# Side-chain variation in a minibinder against a tetratricopeptide repeat protein

The target is a tetratricopeptide repeat protein from Actinomycetes.

Target sequence: MDSYDAFRKAEELLDSRYPRDAVRVVRRVLDEEPGNAAAWELLGRAHFAAAQLKPAEDAFRRLIELEPTSGWAHTALGLALDRQSRPDEAATMHRLATAMGESPRDTTRVDLVEHDHRD

Starting binder sequence: MTDVQQFLREVRRAIQQGKPGTYRQAKRVETALLRARHLFRGDAQAVRDLSDMIVYAQRHKRRVAARRGR

Here is the predicted structure of the unmutated complex.
């Protein structure tokens, strides 16, 4: 399976509420393409959905290294930090996201809501 | 190192790599830094660091603009 097909499969798994399976599949993409920002975003989303908050934070920090002015990535990191009860660090990330013009959007927040109901 | 300093380190690294490569995106980086300076205005070190990065980002924006004319 090439990296494009693996990426698409991971998206489908996450959309179908299989976030732990999505993590396994998207990691294969990152093994081949460690500079793939979309795959780091997807890994972070999958970890967040699985309530794996430290790995989600790590993935979002990798995304920021690749795209340092992504408002979405700073919001996502802030949300992961909020869930880890680190409000001062989260506030800094949310403030940086605001600087980049990021507005809260229902779709973005829904994509990062912790859901573990499909084990 | 503060979270703002870490953010600015990543912005500098991207600019050193020639990113962003379009004028429109380079102007967005400048705008974000100007907004950040206002949002962090109570943190004197952050304001100084952001002011230095704004100058650096403006130079990059001008470099990208010169390439666009080719």
């Amino acid at each position: 399976m090439d990296s494009y097909d693996a990426f698409r499969k991971a998206e489908e798994l996450l959309d179908s509420r299989y976030p732990r399976d999505a993590v396994r599949v998207v990691r294969r993409v990152l093994d081949e393409e460690p500079g793939n920002a979309a795959a780091w975003e997807l890994l972070g989303r999958a970890h967040f959905a699985a309530a794996q908050l430290k790995p989600a934070e790590d993935a979002f920090r990798r995304l920021i290294e690749l795209e340092p002015t992504s408002g979405w990535a700073h919001t996502a990191l802030g949300l992961a930090l909020d869930r880890q009860s680190r409000p001062d660090e989260a506030a800094t990330m949310h403030r940086l996201a605001t600087a980049m013009g990021e507005s809260p959007r229902d779709t973005t927040r829904v994509d990062l809501v912790e859901h573990d109901h499909r084990d | 190192m503060t979270d703002v300093q870490q953010f600015l380190r990543e912005v500098r690294r991207a600019i050193q790599q020639g990113k962003p490569g379009t004028y429109r995106q380079a102007k967005r980086v400048e705008t974000a830094l100007l907004r950040a300076r206002h949002l962090f205005r109570g943190d004197a070190q952050a304001v100084r660091d952001l002011s230095d990065m704004i100058v650096y980002a403006q130079r990059h924006k001008r470099r990208v603009a010169a390439r666009r004319g080719r």

All structures and binding outcomes described here are computational predictions, and none has been measured.

1. F40A in the binder, compared with the starting design, produces much looser predicted binding. F40, on helix 2, rests against target T92, R95 and L96, and with alanine in its place the binder cannot be placed reliably on the target. The ring probably supplies nonpolar contact that a methyl group cannot replace. The starting design remains the running best.

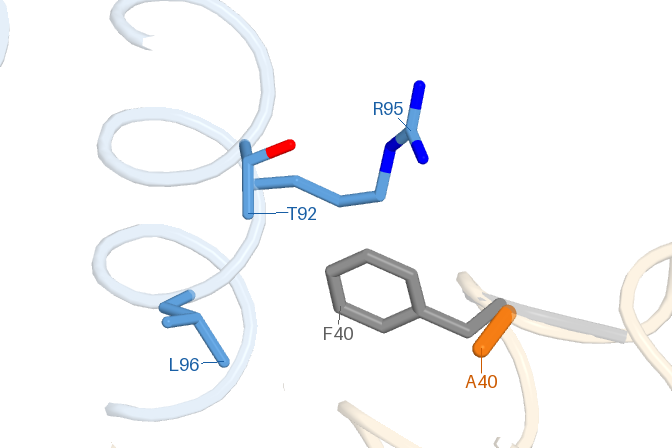
F40A laid onto the earlier design's pose, with the old side chain in gray, the new one in orange and target T92, R95 and L96 in blue. Each close-up shows one of several predicted models, with close polar atoms joined by dashes; only those that persist from model to model count as bonds in the text.

2. As a variant of the running best, F40Y is predicted to be a far weaker binder. Tyrosine keeps the ring that meets target T92, R95 and L96, yet no dependable complex emerges. Its added hydroxyl may lack room or a hydrogen-bonding partner.

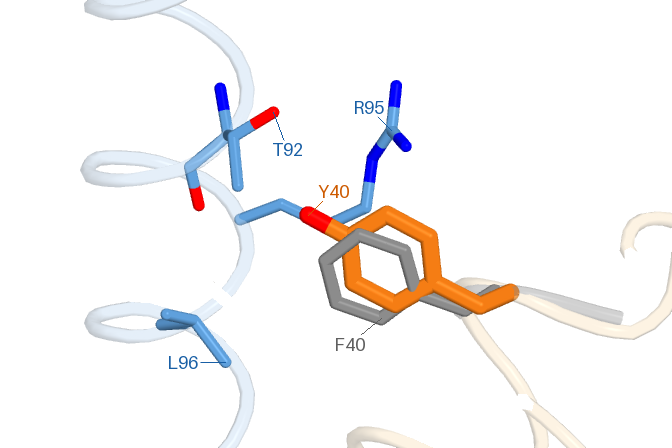
F40Y laid onto the earlier design's pose, beside target T92, R95 and L96.

3. The A36V variant's modelled engagement with the target fades sharply. Binder A36, on helix 2, only grazes target A99, and valine leaves the binding mode uncertain. A branched side chain may crowd this position, so light contact need not mean spare room.

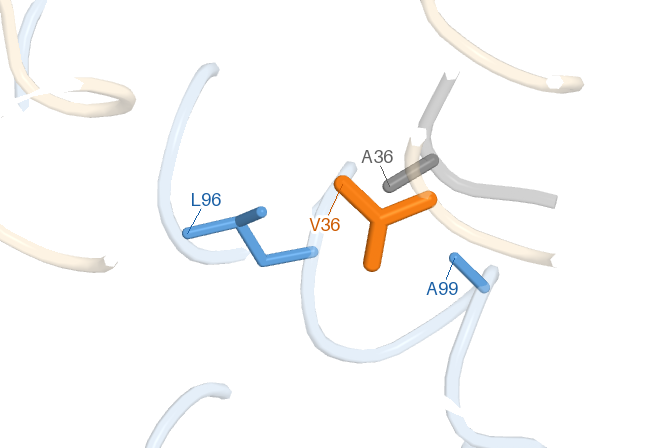
A36V with target L96 and A99.

4. V11F pushes predicted binding steeply downward. Binder V11, on helix 1, brushes the target loop at P68 and T69, whereas the variant has no well-defined placement. The ring is plausibly too large to fit beside that loop.

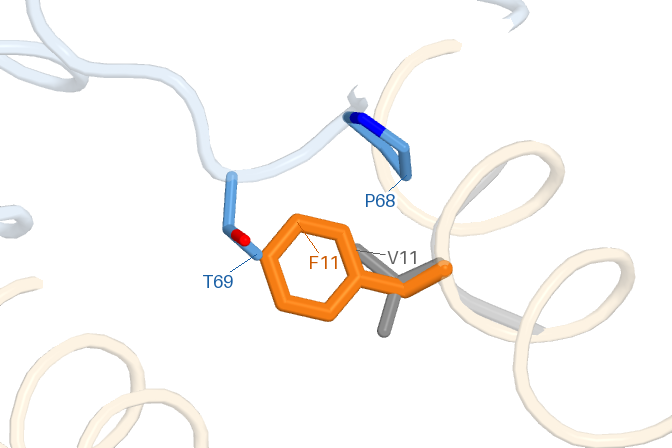
V11F laid onto the earlier design's pose, beside target P68 and T69.

5. In the F7Y variant, computed recognition of the target is much poorer. F7, on binder helix 1, lies against target H74, L96 and M100, while tyrosine yields no trustworthy arrangement. As at position 40, a hydroxyl may be hard to accommodate in a largely nonpolar site.

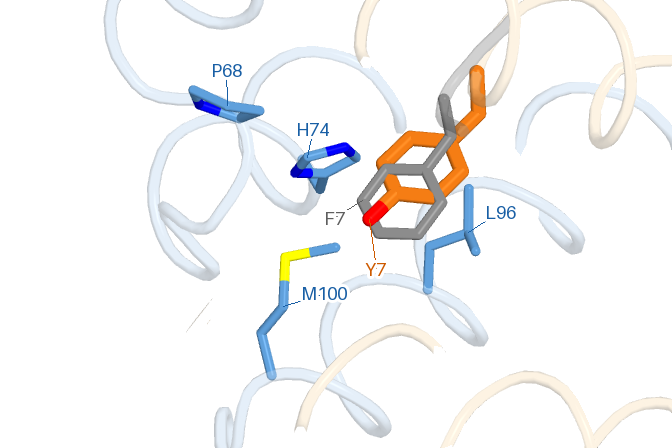
F7Y with target P68, H74, L96 and M100.

6. Binding is next evaluated for F7V, which is predicted to hurt it. Valine only skims the ring's former partners, target H74, L96 and M100, along with I64 and P68, and is probably too short to fill the site. Binder D3 gains a salt bridge to target R61 and binder V11 settles against target P68, but these do not make up the loss.

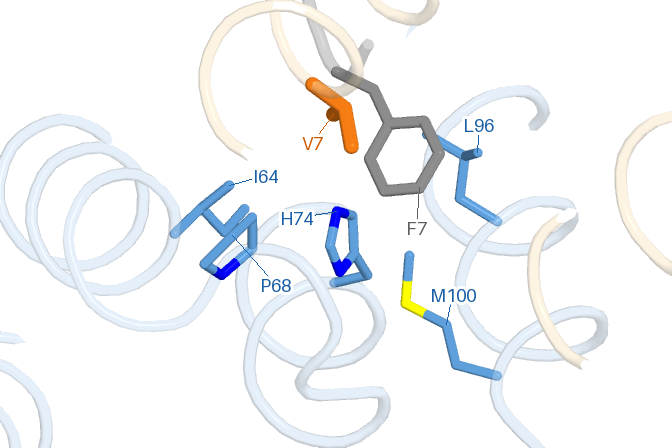
F7V with target I64, P68, H74, L96 and M100.

7. F40L, compared with the running best, produces much looser computed binding. Leucine is hydrophobic, but the contact with target T92, R95 and L96 gives way to an unresolved complex. Together with rounds 1 and 2, this suggests that the shape of phenylalanine matters as well as its nonpolar character.

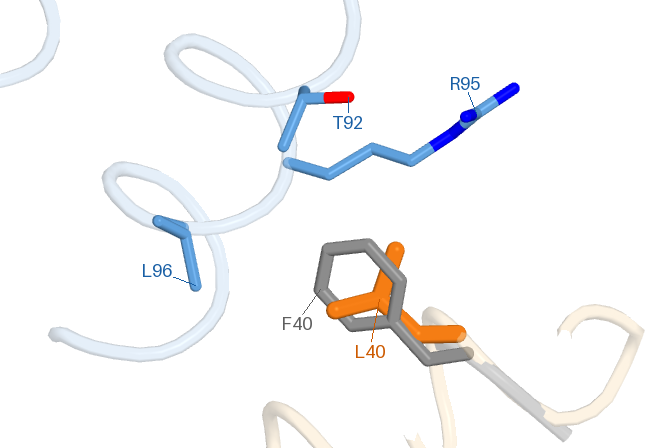
F40L with target T92, R95 and L96.

8. As a variant of the running best, V4L is expected to be a weaker binder. V4, on binder helix 1, lightly touches target T92, and leucine adds an equally faint contact with target L96. These contacts do not explain the decline.

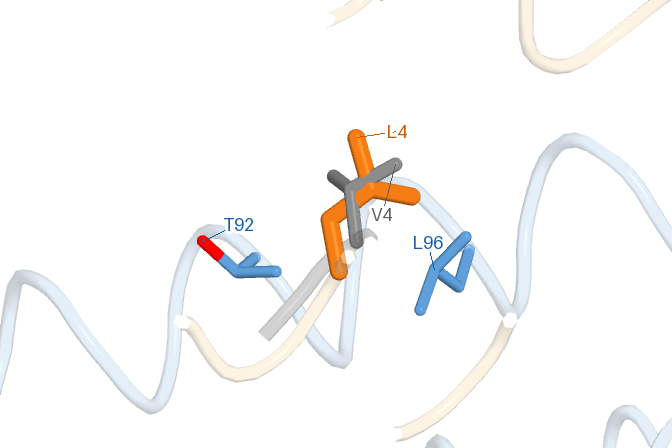
V4L with target T92 and L96.

9. The F7M variant's predicted engagement falls away markedly. With methionine replacing the ring against target H74, L96 and M100, the binder finds no reliable position. A flexible chain apparently cannot stand in for the flat, rigid phenyl group. The starting design is still the running best.

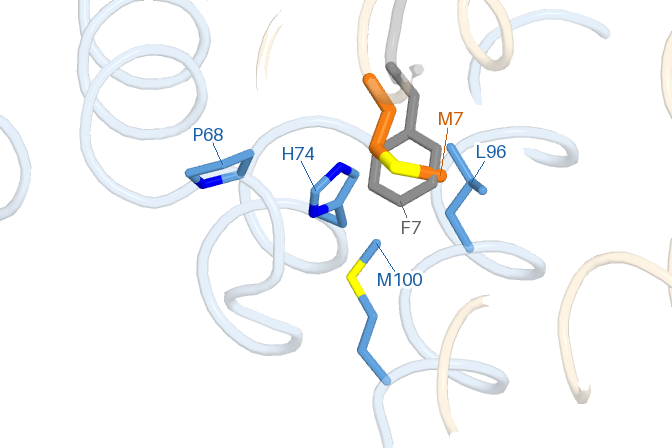
F7M with target P68, H74, L96 and M100.

10. E10H pushes predicted binding strongly upward. E10, on binder helix 1, contacts target E65 and P68, which brings two negative charges close together. Histidine keeps both partners without the negative charge, so relief of repulsion is the likely cause. E10H is carried forward into the running best.

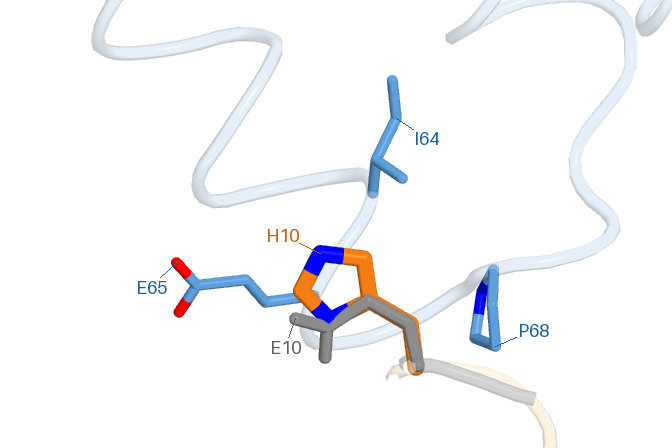
E10H with target I64, E65 and P68.

11. In the V29M variant, modelled recognition of the target is about the same. Valine and methionine at this helix 2 position both lean on target T69, and the longer chain finds no further partner. The mutation is not kept.

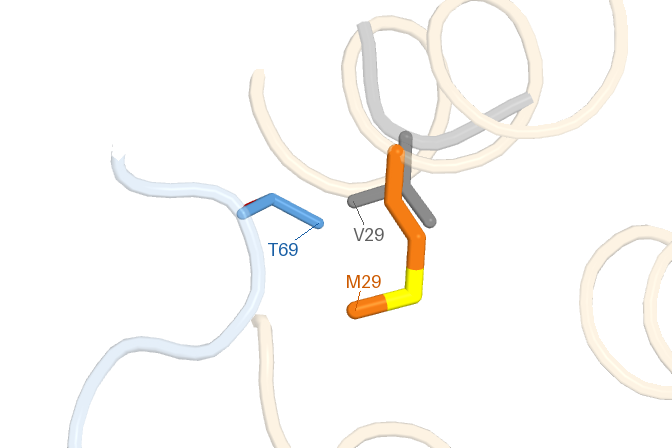
V29M with target T69.

12. Evaluation of L39Q indicates that it hurts predicted binding. L39, on binder helix 2, sits against target R95, T98 and A99. Glutamine trades this packing for a backbone hydrogen bond with target R95, which seems a poor exchange for the nonpolar contact.

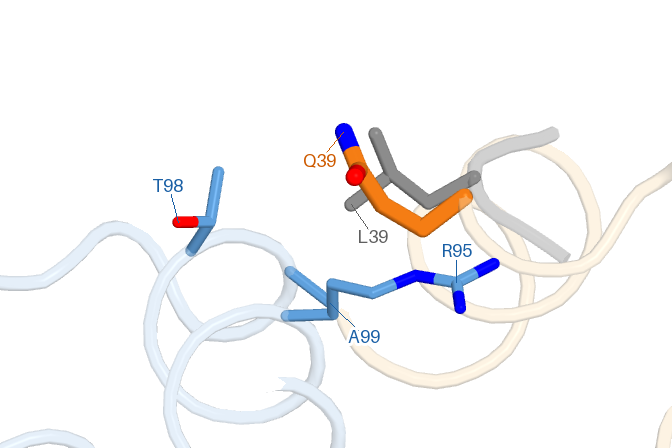
L39Q with target R95, T98 and A99.

13. R28P, compared with the running best, produces looser modelled binding. Neither residue holds a steady contact with the target, but proline lacks a backbone NH and may distort binder helix 2. Shifts elsewhere fit that reading: binder V29 leaves target T69, binder A14 meets target P68, and binder Y23 contacts target A38 and hydrogen-bonds to target E41.

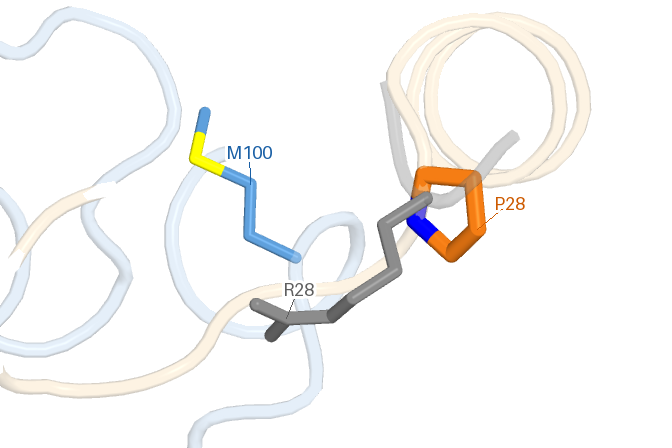
R28P with target M100.

14. As a variant of the running best, P20I is predicted to be a stronger binder. Position 20 lies in a binder loop and has no lasting target contact before or after. Binder A14 gains contact with target P68, while binder V29 loses target T69. Replacing proline may let the helices settle differently, though the contacts offer no direct explanation. P20I joins E10H in the running best.

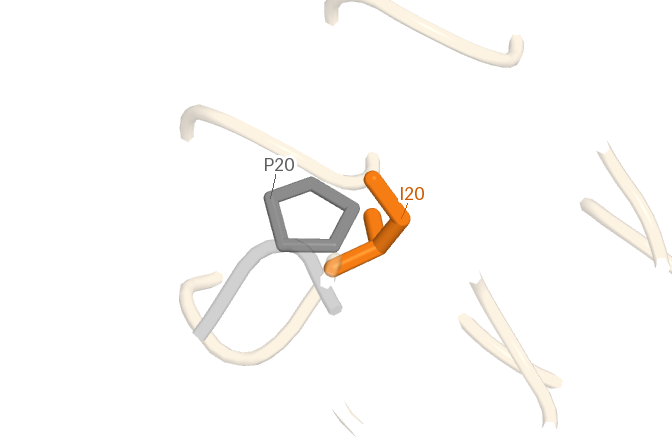
P20I, with no target residue near enough to be drawn.

15. The A32I variant's computed engagement with the target intensifies. On binder helix 2, alanine reaches only target M100, whereas isoleucine spans T69, A99 and M100, probably filling space that was left open. Binder R28 also gains a hydrogen bond to the backbone of target T69, while binder A14 draws back from target P68. A32I is carried forward.

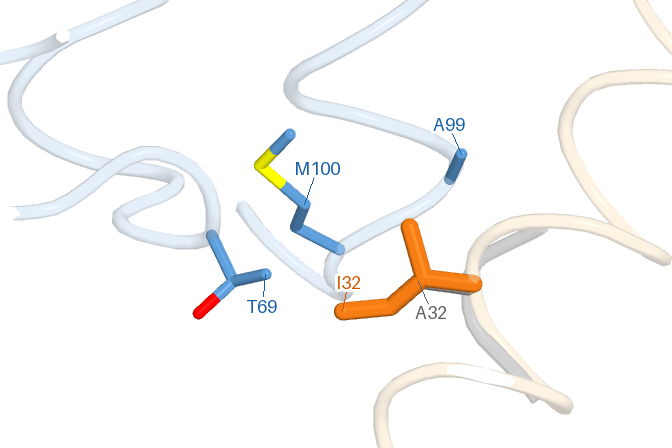
A32I with target T69, A99 and M100.

16. F40A, now made in the E10H/P20I/A32I background, pushes predicted binding downward. Alanine loses the ring's contacts with target T92, R95 and L96 and forms no stable ones of its own. The penalty is smaller than in round 1, perhaps because the rest of the interface now holds better, and F40 is retained.

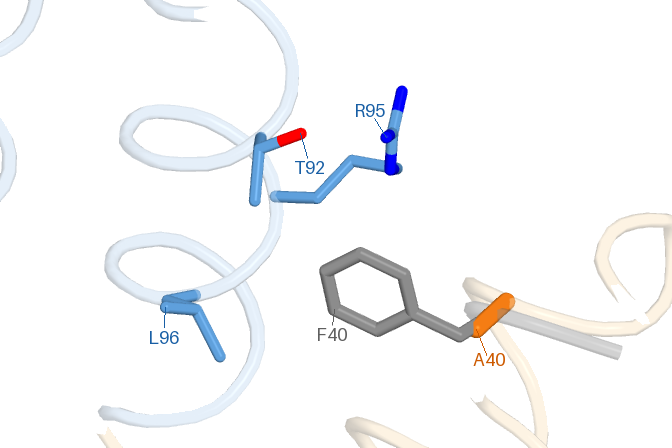
F40A with target T92, R95 and L96.

17. In the A14V variant, predicted recognition is essentially unchanged. Valine on binder helix 1 turns a glancing contact with target P68 into a firm one. Binder V11 also closes on P68, and binder R28 hydrogen-bonds to the backbone of target M100. The added contacts bring no clear benefit, so A14 stays.

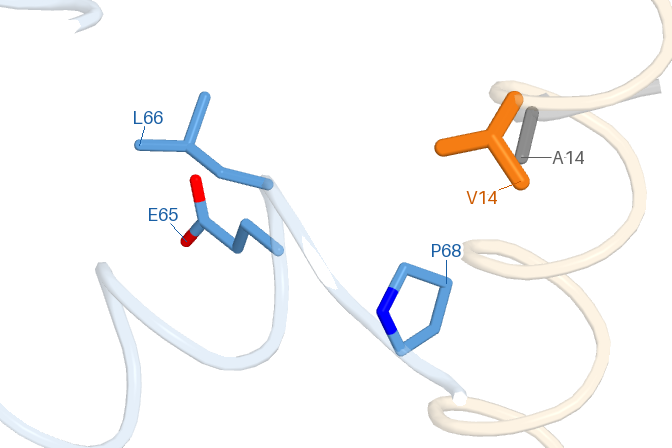
A14V with target E65, L66 and P68.

18. Binding is evaluated for R35F, which is predicted neither to help nor to hurt appreciably. R35, on binder helix 2, rests on target A99, and phenylalanine extends that contact to target T98. The position appears to tolerate quite different chemistries, and the running best keeps arginine.

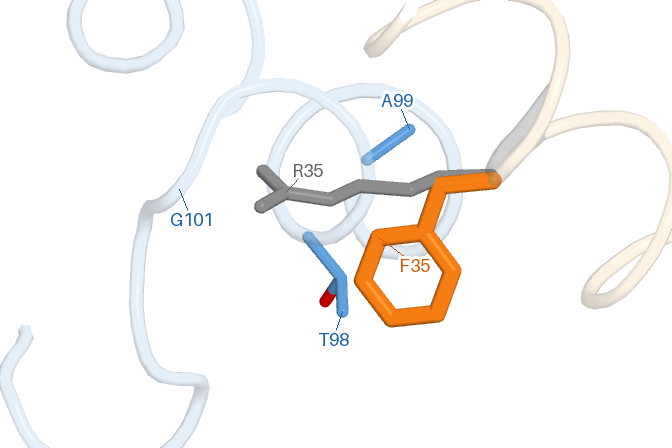
R35F with target T98, A99 and G101.

19. H10A, compared with the running best, produces roughly equivalent predicted binding. Alanine contacts target E65 and P68 just as histidine does. This supports the inference that the gain in round 10 comes from removing glutamate and owes little to the histidine ring. H10 is kept.

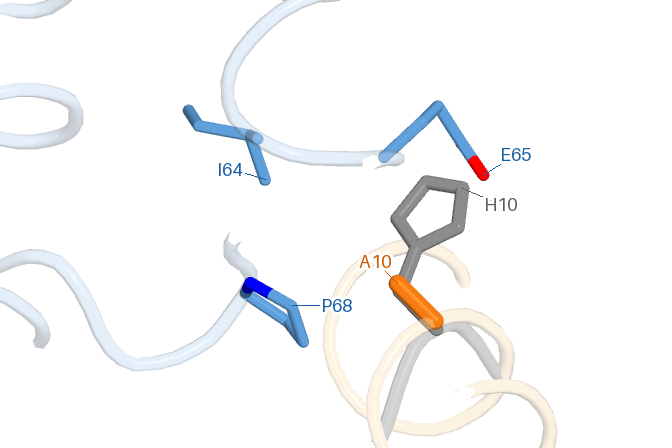
H10A with target I64, E65 and P68.

The best design overall is E10H/P20I/A32I, which has a confidently modelled interface and is predicted to bind far better than the starting design.

Final binder sequence: MTDVQQFLRHVRRAIQQGKIGTYRQAKRVETILLRARHLFRGDAQAVRDLSDMIVYAQRHKRRVAARRGR

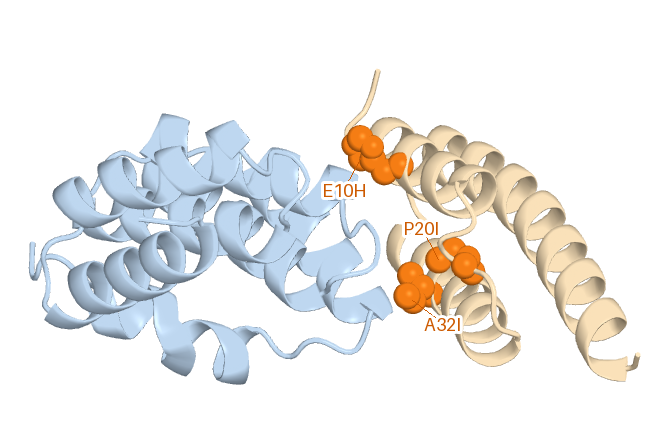
The whole final complex, with the target in pale blue, the binder in pale orange and the side chains changed by E10H/P20I/A32I as orange spheres.

The predictions favor a largely nonpolar interface carried by binder positions 7, 32, 39 and 40. Phenylalanine is preferred over every alternative tried at position 7, against target L96 and M100, and at position 40, against target T92, R95 and L96. Leucine suits position 39 better than polar glutamine beside target R95, T98 and A99. Isoleucine suits position 32 better than alanine, reaching across target T69, A99 and M100.

Around this core, the predictions favor an uncharged residue at binder position 10, opposite target E65, where histidine and alanine serve about equally. They also prefer isoleucine to proline at loop position 20, while the mutations tried at binder positions 14, 29 and 35 make little difference. In the binder, they argue against a negative charge at 10, proline within helix 2 at 28, larger side chains at 4, 11 and 36, and removing or hydroxylating the ring of F7 or F40.